Sequence variation in a minibinder against a Streptomyces DSBA oxidoreductase

The target was a DSBA oxidoreductase from Streptomyces, with the sequence: MTDSVILDVWCELQCPDCHRALDDVRALRARYGDRLDIRLRHFPLEKHKHAFAAAQAAEEAVEQGQGWPYAEALLARTAELGERGEPVLLDVARELGLDVEEFDTALIDGRHILIVDADQAEGKAIGVSGTPTYVIDGERLDGGKSQDGLRARIEEIADRLLAS

The starting design was an 88-residue minibinder, with the sequence: MSIEELIRFIRESKELARKLKKEYEKLGMYYHADWFANLIKGLSEMEAYLEYALFNPYDKKKVEKYRERIKRIRELLVELAKAHKAKQ

In silico complex, binder last:
Amino acid sequence: MTDSVILDVWCELQCPDCHRALDDVRALRARYGDRLDIRLRHFPLEKHKHAFAAAQAAEEAVEQGQGWPYAEALLARTAELGERGEPVLLDVARELGLDVEEFDTALIDGRHILIVDADQAEGKAIGVSGTPTYVIDGERLDGGKSQDGLRARIEEIADRLLAS
Amino acid sequence: MSIEELIRFIRESKELARKLKKEYEKLGMYYHADWFANLIKGLSEMEAYLEYALFNPYDKKKVEKYRERIKRIRELLVELAKAHKAKQ
Repeated sequence: MTDSVILDVWCELQCPDCHRALDDVRALRARYGDRLDIRLRHFPLEKHKHAFAAAQAAEEAVEQGQGWPYAEALLARTAELGERGEPVLLDVARELGLDVEEFDTALIDGRHILIVDADQAEGKAIGVSGTPTYVIDGERLDGGKSQDGLRARIEEIADRLLAS
Repeated sequence: MSIEELIRFIRESKELARKLKKEYEKLGMYYHADWFANLIKGLSEMEAYLEYALFNPYDKKKVEKYRERIKRIRELLVELAKAHKAKQ
């Protein structure tokens, strides 16, 4: 009956800071369950050669029902992704049991480019300048500088919204 | 759509992809530019097969797959062109 609270997490999937942020994401998921809708929002940075392809891959994983498991597995391998590129994207898909043939096709035909571009444009418009960045109830919280206290602030906002 | 019309569609798509590639290069969006370069190469390979098919026996299933692929590629290129212009 009560609508869930939305937490947008603006990430770049080749970014080590986003990997370190996963502990907070997991804790929030464990605490709130379905009451907190934690959404992956794409903010690929041009300096990371494979970030844009990784964002598209994560969108295909969403289509196949395993968006966050895919993103988390990929974030654990950012150095490998930087070195090997697209083969890592397919390896992760295979390890998760996704439809690898469709996954590979999606990367070739560019079906997710527009979704990733739209996320990046929205992120820029609301002031996202680094990753990870959290947005909840219109408040933007920059995790790229320091993660100290960010989970606690997110919990404070979420508890307030869920109590009303 | 005839094979000749498919070749025309490919040539038009390559021209649009070349324009978009240059625009994205100007913006420093190198992943997009690289994607267009690979797309242009793939379109050229399809074009070469279709040009052969104009005068030779050909694989009808392969041509049908190319027809479907070219339609999706043209739709994507038009949408990317719109999205790129809106960012300016």

All structures and mutational effects were inferred from computational predictions rather than measured.

1. The binder mutation Gly28Arg had a neutral predicted effect on binding. This loop position only grazed the target's Glu46 with either residue. Elsewhere, binder Lys65 gained a salt bridge with target Glu101 and binder Ile73 met target Asp109, without evident benefit, and the starting design remained the parent sequence.

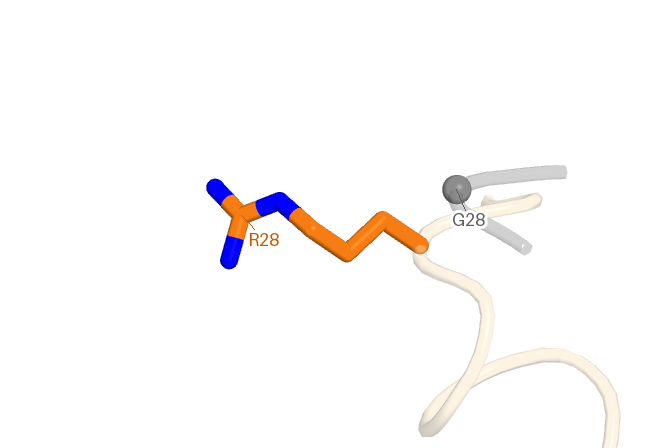
Gly28Arg, with the old residue in gray and the new in orange; target residues, blue in close-ups, are too distant to be drawn. Here and below, any dashes link polar atoms that lie close in one sampled model; the text goes by what most predictions agree on, which may be fewer bonds.

2. This step evaluated Tyr30Lys, and the variant was predicted to bind about as tightly as the parent sequence. Tyr30, in the binder's second helix, had formed a backbone hydrogen bond to target Glu46. Lys30 kept only a marginal contact there, suggesting that the bond contributed little.

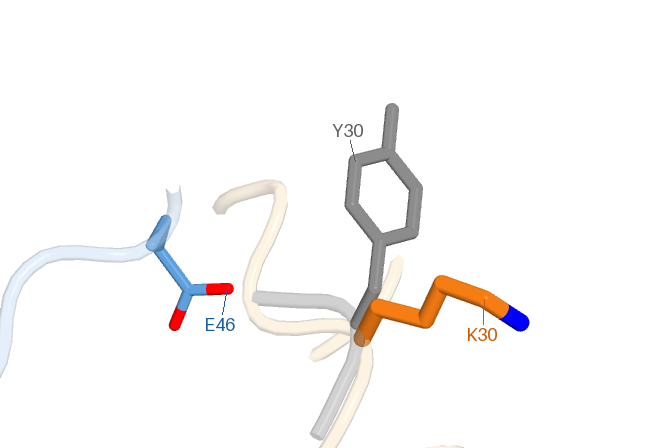
Tyr30Lys beside target Glu46.

3. Upon Tyr30Phe and Lys87Asp, the complex was predicted to form about as readily as before. Phe30 preserved the backbone hydrogen bond to target Glu46, which did not need the tyrosine hydroxyl. Position 87, in the binder's third helix, made no lasting target contact with either charge.

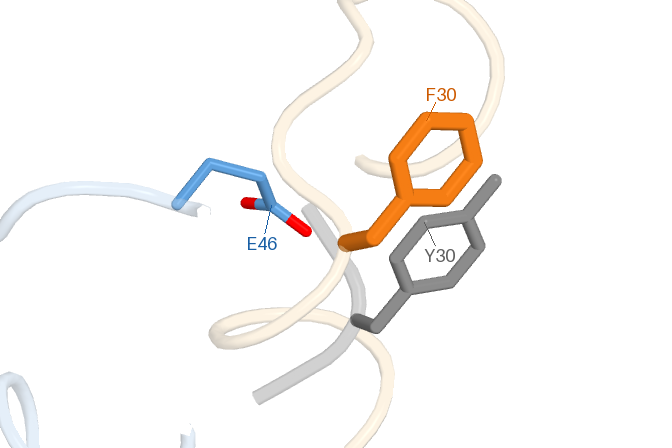
Tyr30Phe beside target Glu46.

4. The combined effect of Met29His and Leu76Pro on predicted binding was neutral. In the binder's loop, His29 hydrogen-bonded to target Glu46, which methionine had only brushed. In the third helix, Pro76 lay against target Gly110 and Ile113 instead of Gly110 and Leu114, while binder His32 exchanged its hydrogen bond to target Asp117 for one to Gln120. Gains and losses may have cancelled, and neither mutation was kept.

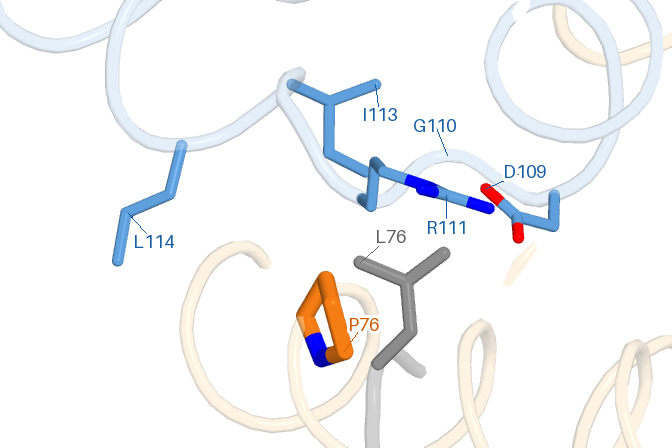
Leu76Pro with target Asp109, Gly110, Arg111, Ile113 and Leu114.

5. Met29Asn and Leu80Phe were evaluated together, giving a binder predicted to be looser than the parent sequence. Leu80, in the third helix, had rested on target Ile113 and Leu114. The variant could not be placed reliably on the target, so its contacts offered no explanation, and the loss could not be assigned to either mutation.

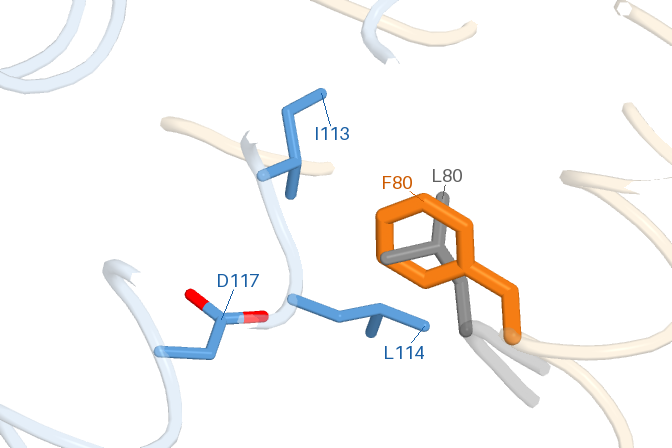
Leu80Phe with target Ile113, Leu114 and Asp117.

6. Upon Tyr30Phe alone, the modelled complex formed about as readily as that of the parent sequence. This time Phe30 merely skimmed target Glu46, and binder Ile73 came against target Asp109. Phenylalanine had thus been tolerated both with and without the backbone hydrogen bond.

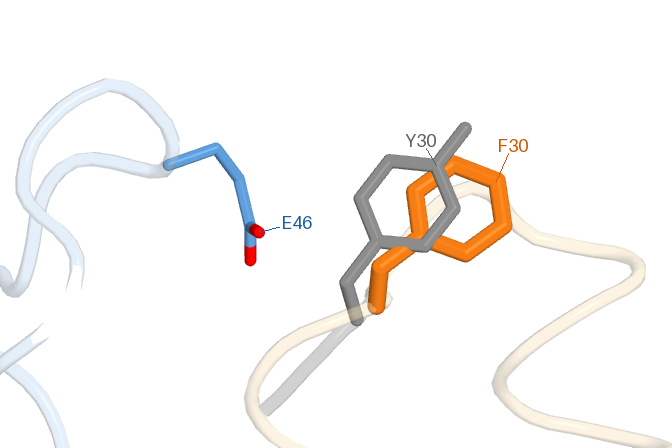
Tyr30Phe with Glu46 of the target.

7. The predicted effect of Leu80Pro was unfavorable for binding. No dependable bound arrangement emerged for the variant. Proline lacks both leucine's reach toward target Ile113 and Leu114 and the amide hydrogen that a helix uses, so lost packing or a distorted third helix could have been responsible.

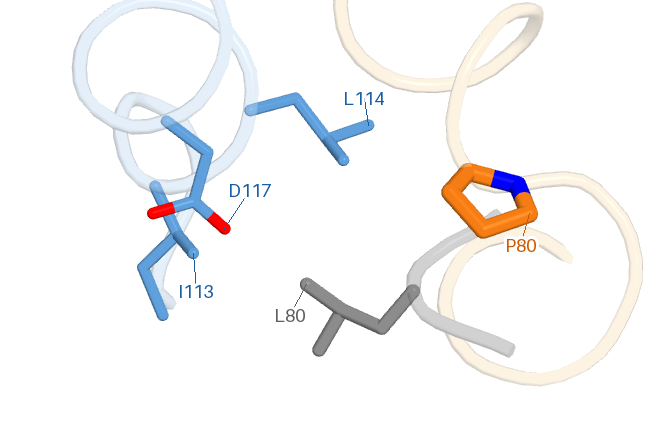
Leu80Pro, laid onto the earlier design's pose, with target Ile113, Leu114 and Asp117.

8. Under evaluation next were Tyr31Arg and His32Ser, which yielded a looser predicted binder than the parent sequence. In the second helix, Tyr31 had lightly touched target Glu46 and Phe52, while His32 had leaned on Phe52 and hydrogen-bonded to target Asp117. Serine was probably too short to do the same, but the variant's placement was uncertain and either mutation could have caused the decline.

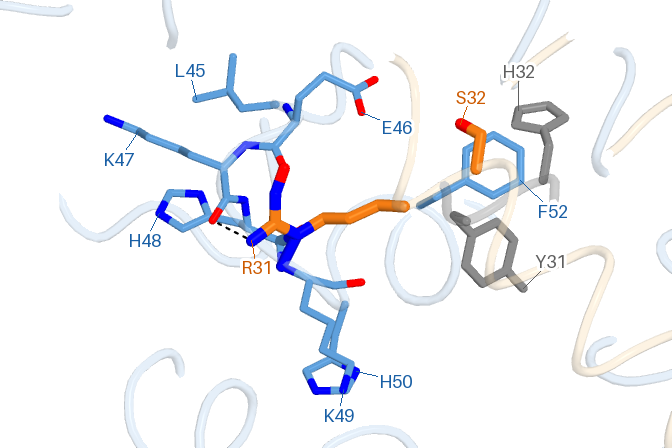
Tyr31Arg and His32Ser with target Leu45 through His50 and Phe52.

9. Upon Glu79Lys, the complex was expected to form about as readily as before. Both side chains packed from the third helix against target Leu114, presumably through their methylene groups, which would explain why the charge reversal mattered little here. The parent sequence was still the starting design.

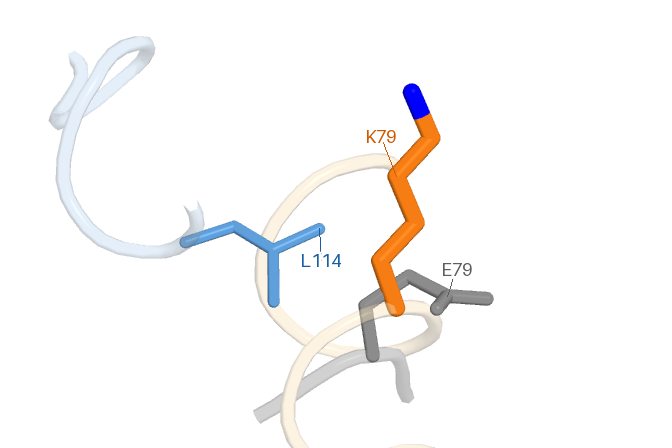
Glu79Lys beside target Leu114.

10. The predicted effect of Leu76Asn was strongly favorable for binding. Leucine had packed against target Gly110 and Leu114, whereas asparagine lay against Gly110 and Arg111 and hydrogen-bonded to the backbone of Asp109. Binder Trp35 also gained contacts with target Gln56 and Ile108, and binder Tyr24 with target Asp117, although binder His32 lost its bond to Asp117. The new hydrogen bond may have helped the interface settle differently, and the variant became the parent sequence.

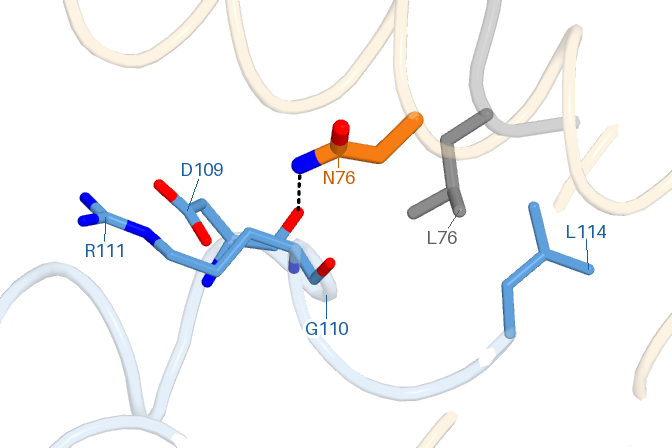
Leu76Asn with target Asp109, Gly110, Arg111 and Leu114.

11. This step evaluated Tyr31Trp with Trp35Lys, and the binder was predicted to be far looser than the parent sequence. Trp35, in the second helix, had covered target Phe52, Gln56, Ile108, Gly110 and Ile113. Lys35 kept its hydrogen bond to the target's Leu107 backbone and added one to Gln56, but packed only against Ile113. Trp31 meanwhile left target His48 and Lys49 for Pro44, Leu45, Ala51 and Phe52. Losing the broad indole surface at position 35 was a plausible cause, though not an isolated one.

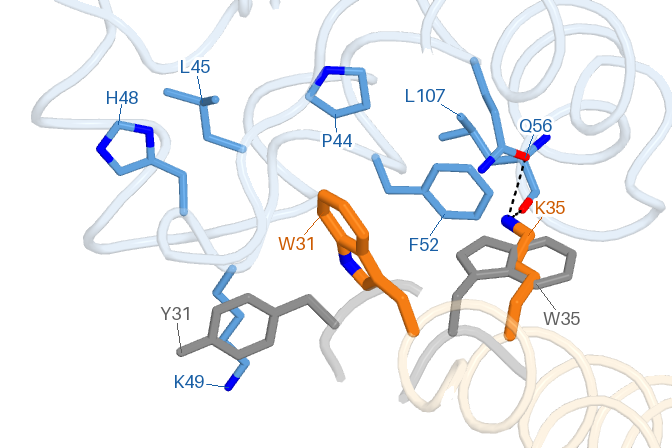
Trp35Lys and Tyr31Trp with target Pro44, Leu45, His48, Lys49, Phe52, Gln56 and Leu107.

12. Upon Tyr31Gln, the complex was predicted to form more readily. Tyrosine had rested against the target loop at Glu46, His48 and Lys49. Glutamine instead hydrogen-bonded to the target backbone at Leu45, Glu46, His48, Ala51 and Phe52, and binder His32 regained its bond to target Asp117. A slender amide that both donates and accepts hydrogen bonds probably suited this exposed main chain better than a ring. The mutation was carried forward.

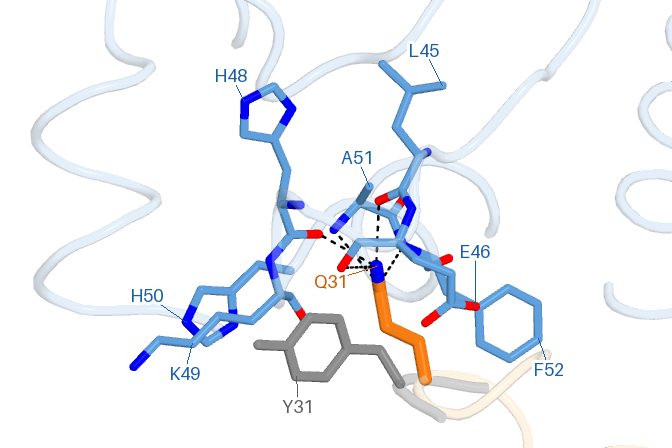
Tyr31Gln with target Leu45, Glu46 and His48 through Phe52.

13. Lys87Leu was neutral in its computed effect on binding. Lysine had only just reached target Ala121, and leucine found no steady partner, consistent with a position outside the working interface.

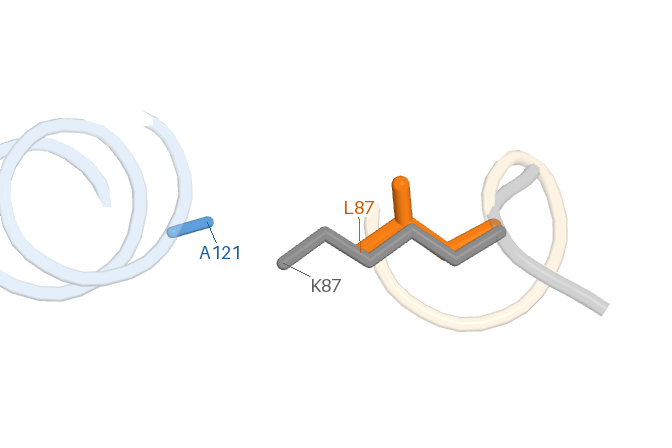
Lys87Leu with target Ala121.

14. Tyr30Trp was evaluated, and the variant was predicted to bind about as tightly as the parent sequence. The backbone hydrogen bond to target Glu46 persisted, and the larger ring added no contact. As with lysine and phenylalanine, side-chain identity seemed unimportant here.

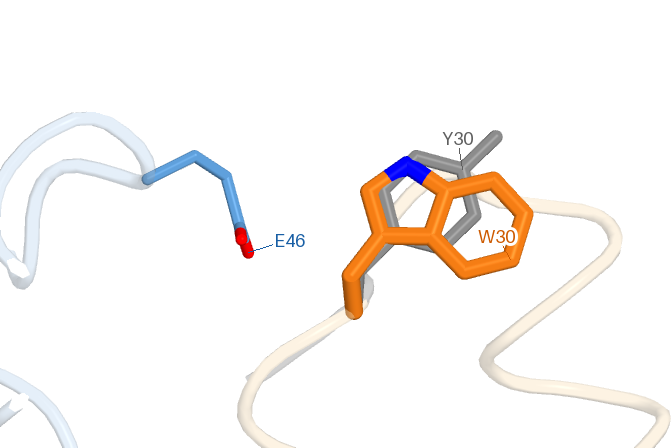
Tyr30Trp beside target Glu46.

15. Upon Arg69Glu, the modelled complex formed about as readily as before. Arg69, in the third helix, had packed against target Ile108, which glutamate scarcely reached. That contact appeared dispensable in this background, and arginine was retained.

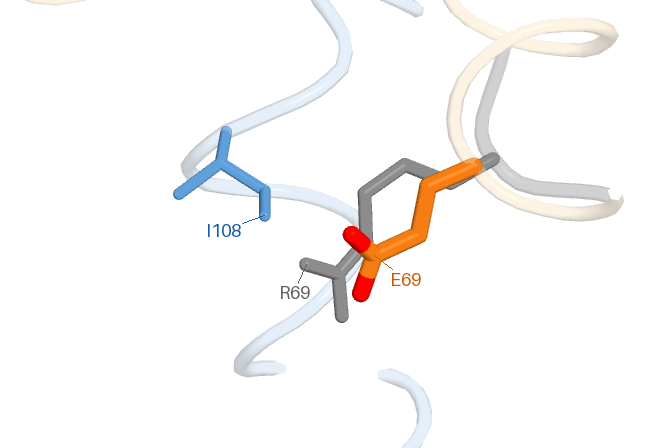
Arg69Glu beside target Ile108.

16. Met29Glu had an unfavorable predicted effect on binding. Methionine had sat loosely near target Glu46, Asp117 and Gln120. Glutamate formed a salt bridge with target Lys124 but brought its negative charge close to Glu46, and the repulsion probably outweighed the new pairing. The mutation was dropped.

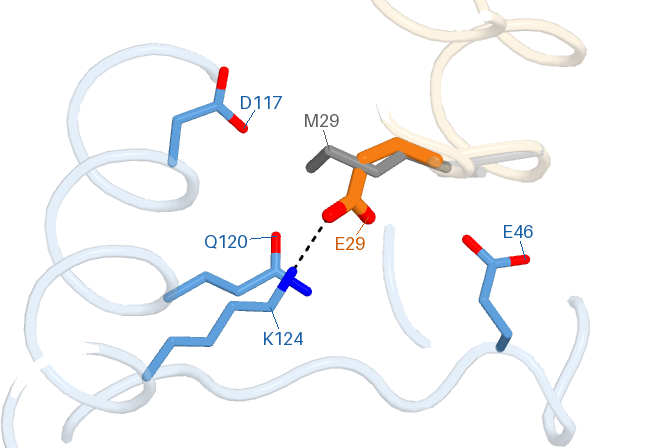
Met29Glu with target Glu46, Asp117, Gln120 and Lys124.

17. Asp34Lys and Asn76Leu were evaluated jointly, and the result was a tighter predicted binder than the parent sequence. Asp34, in the second helix, had lacked a stable target contact, whereas Lys34 just reached target Glu86, perhaps improving charge complementarity. The restored Leu76 gave up the bond to the target's Asp109 backbone and again lay against Gly110 and Leu114. Binder Arg69 gained a salt bridge with target Asp109, and binder Trp35 a hydrogen bond to the target's Ile108 backbone. Neither mutation could be credited alone, and both were carried forward.

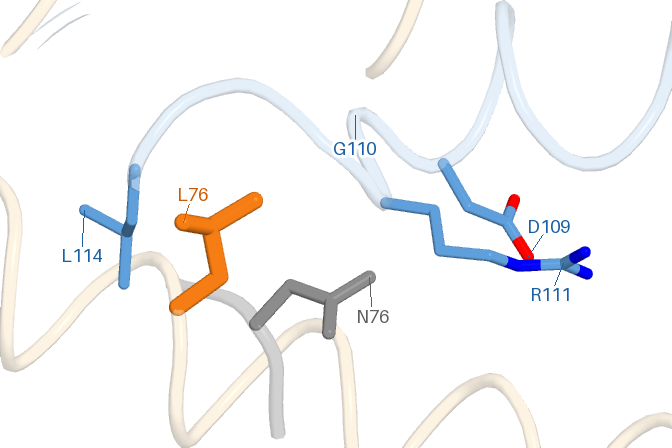
Asn76Leu with target Asp109, Gly110, Arg111 and Leu114.

18. Upon Glu79Arg, the complex was predicted to form far less readily. Arginine still packed against target Leu114. Along the third helix, Arg69 lost its contact with target Thr105 and Ile73 its contact with target Asp109, while binder Arg72 gained a salt bridge with Asp109. These shifts did not clearly explain so large a loss, nor did charge alone, since lysine had been tolerated here in the starting design.

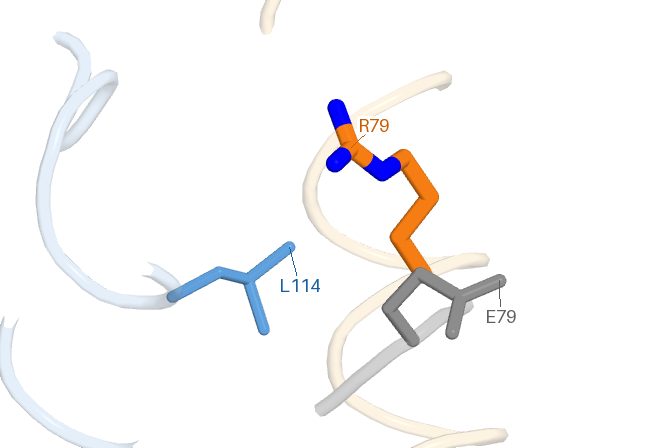
Glu79Arg beside target Leu114.

The best design overall was the variant from step 17, with the sequence: MSIEELIRFIRESKELARKLKKEYEKLGMYQHAKWFANLIKGLSEMEAYLEYALFNPYDKKKVEKYRERIKRIRELLVELAKAHKAKQ

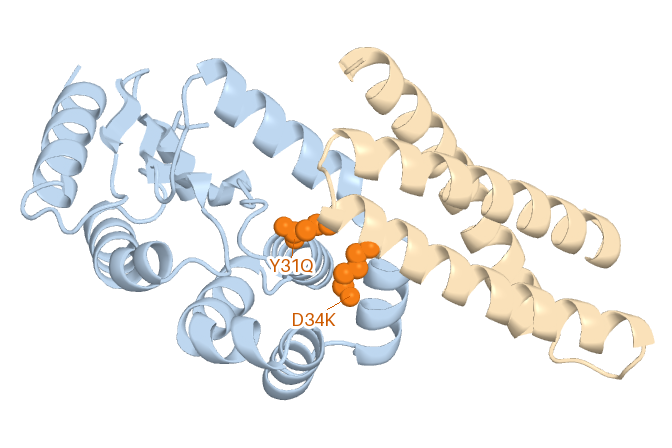
The whole final complex, with the target in pale blue, the binder in pale orange and the side chains that differ from the start as orange spheres.

This design differed from the start only by Tyr31Gln and Asp34Lys, yet was predicted to bind far better. The predictions favored an interface carried by the binder's second helix. It comprised an amide at position 31 to bond with the target backbone between Leu45 and Phe52, histidine at 32 to span target Phe52 and Asp117, and tryptophan at 35 to cover the target from Leu107 to Ile113, although the last two were changed only in double mutants. Lysine at 34 was favored in combination with leucine at 76.

On the third helix, position 76 suited either leucine against target Gly110 and Leu114 or asparagine bonded to the Asp109 backbone, depending on the surrounding sequence. Binder Arg69 and Ile73 added contacts with target Asp109, while binder positions 30 and 87 tolerated every substitution tried. The predictions disfavored glutamate at 29 beside target Glu46, arginine at 79 and proline in place of leucine at 80, as well as the paired changes that removed the binder's His32, Trp35 or Leu80.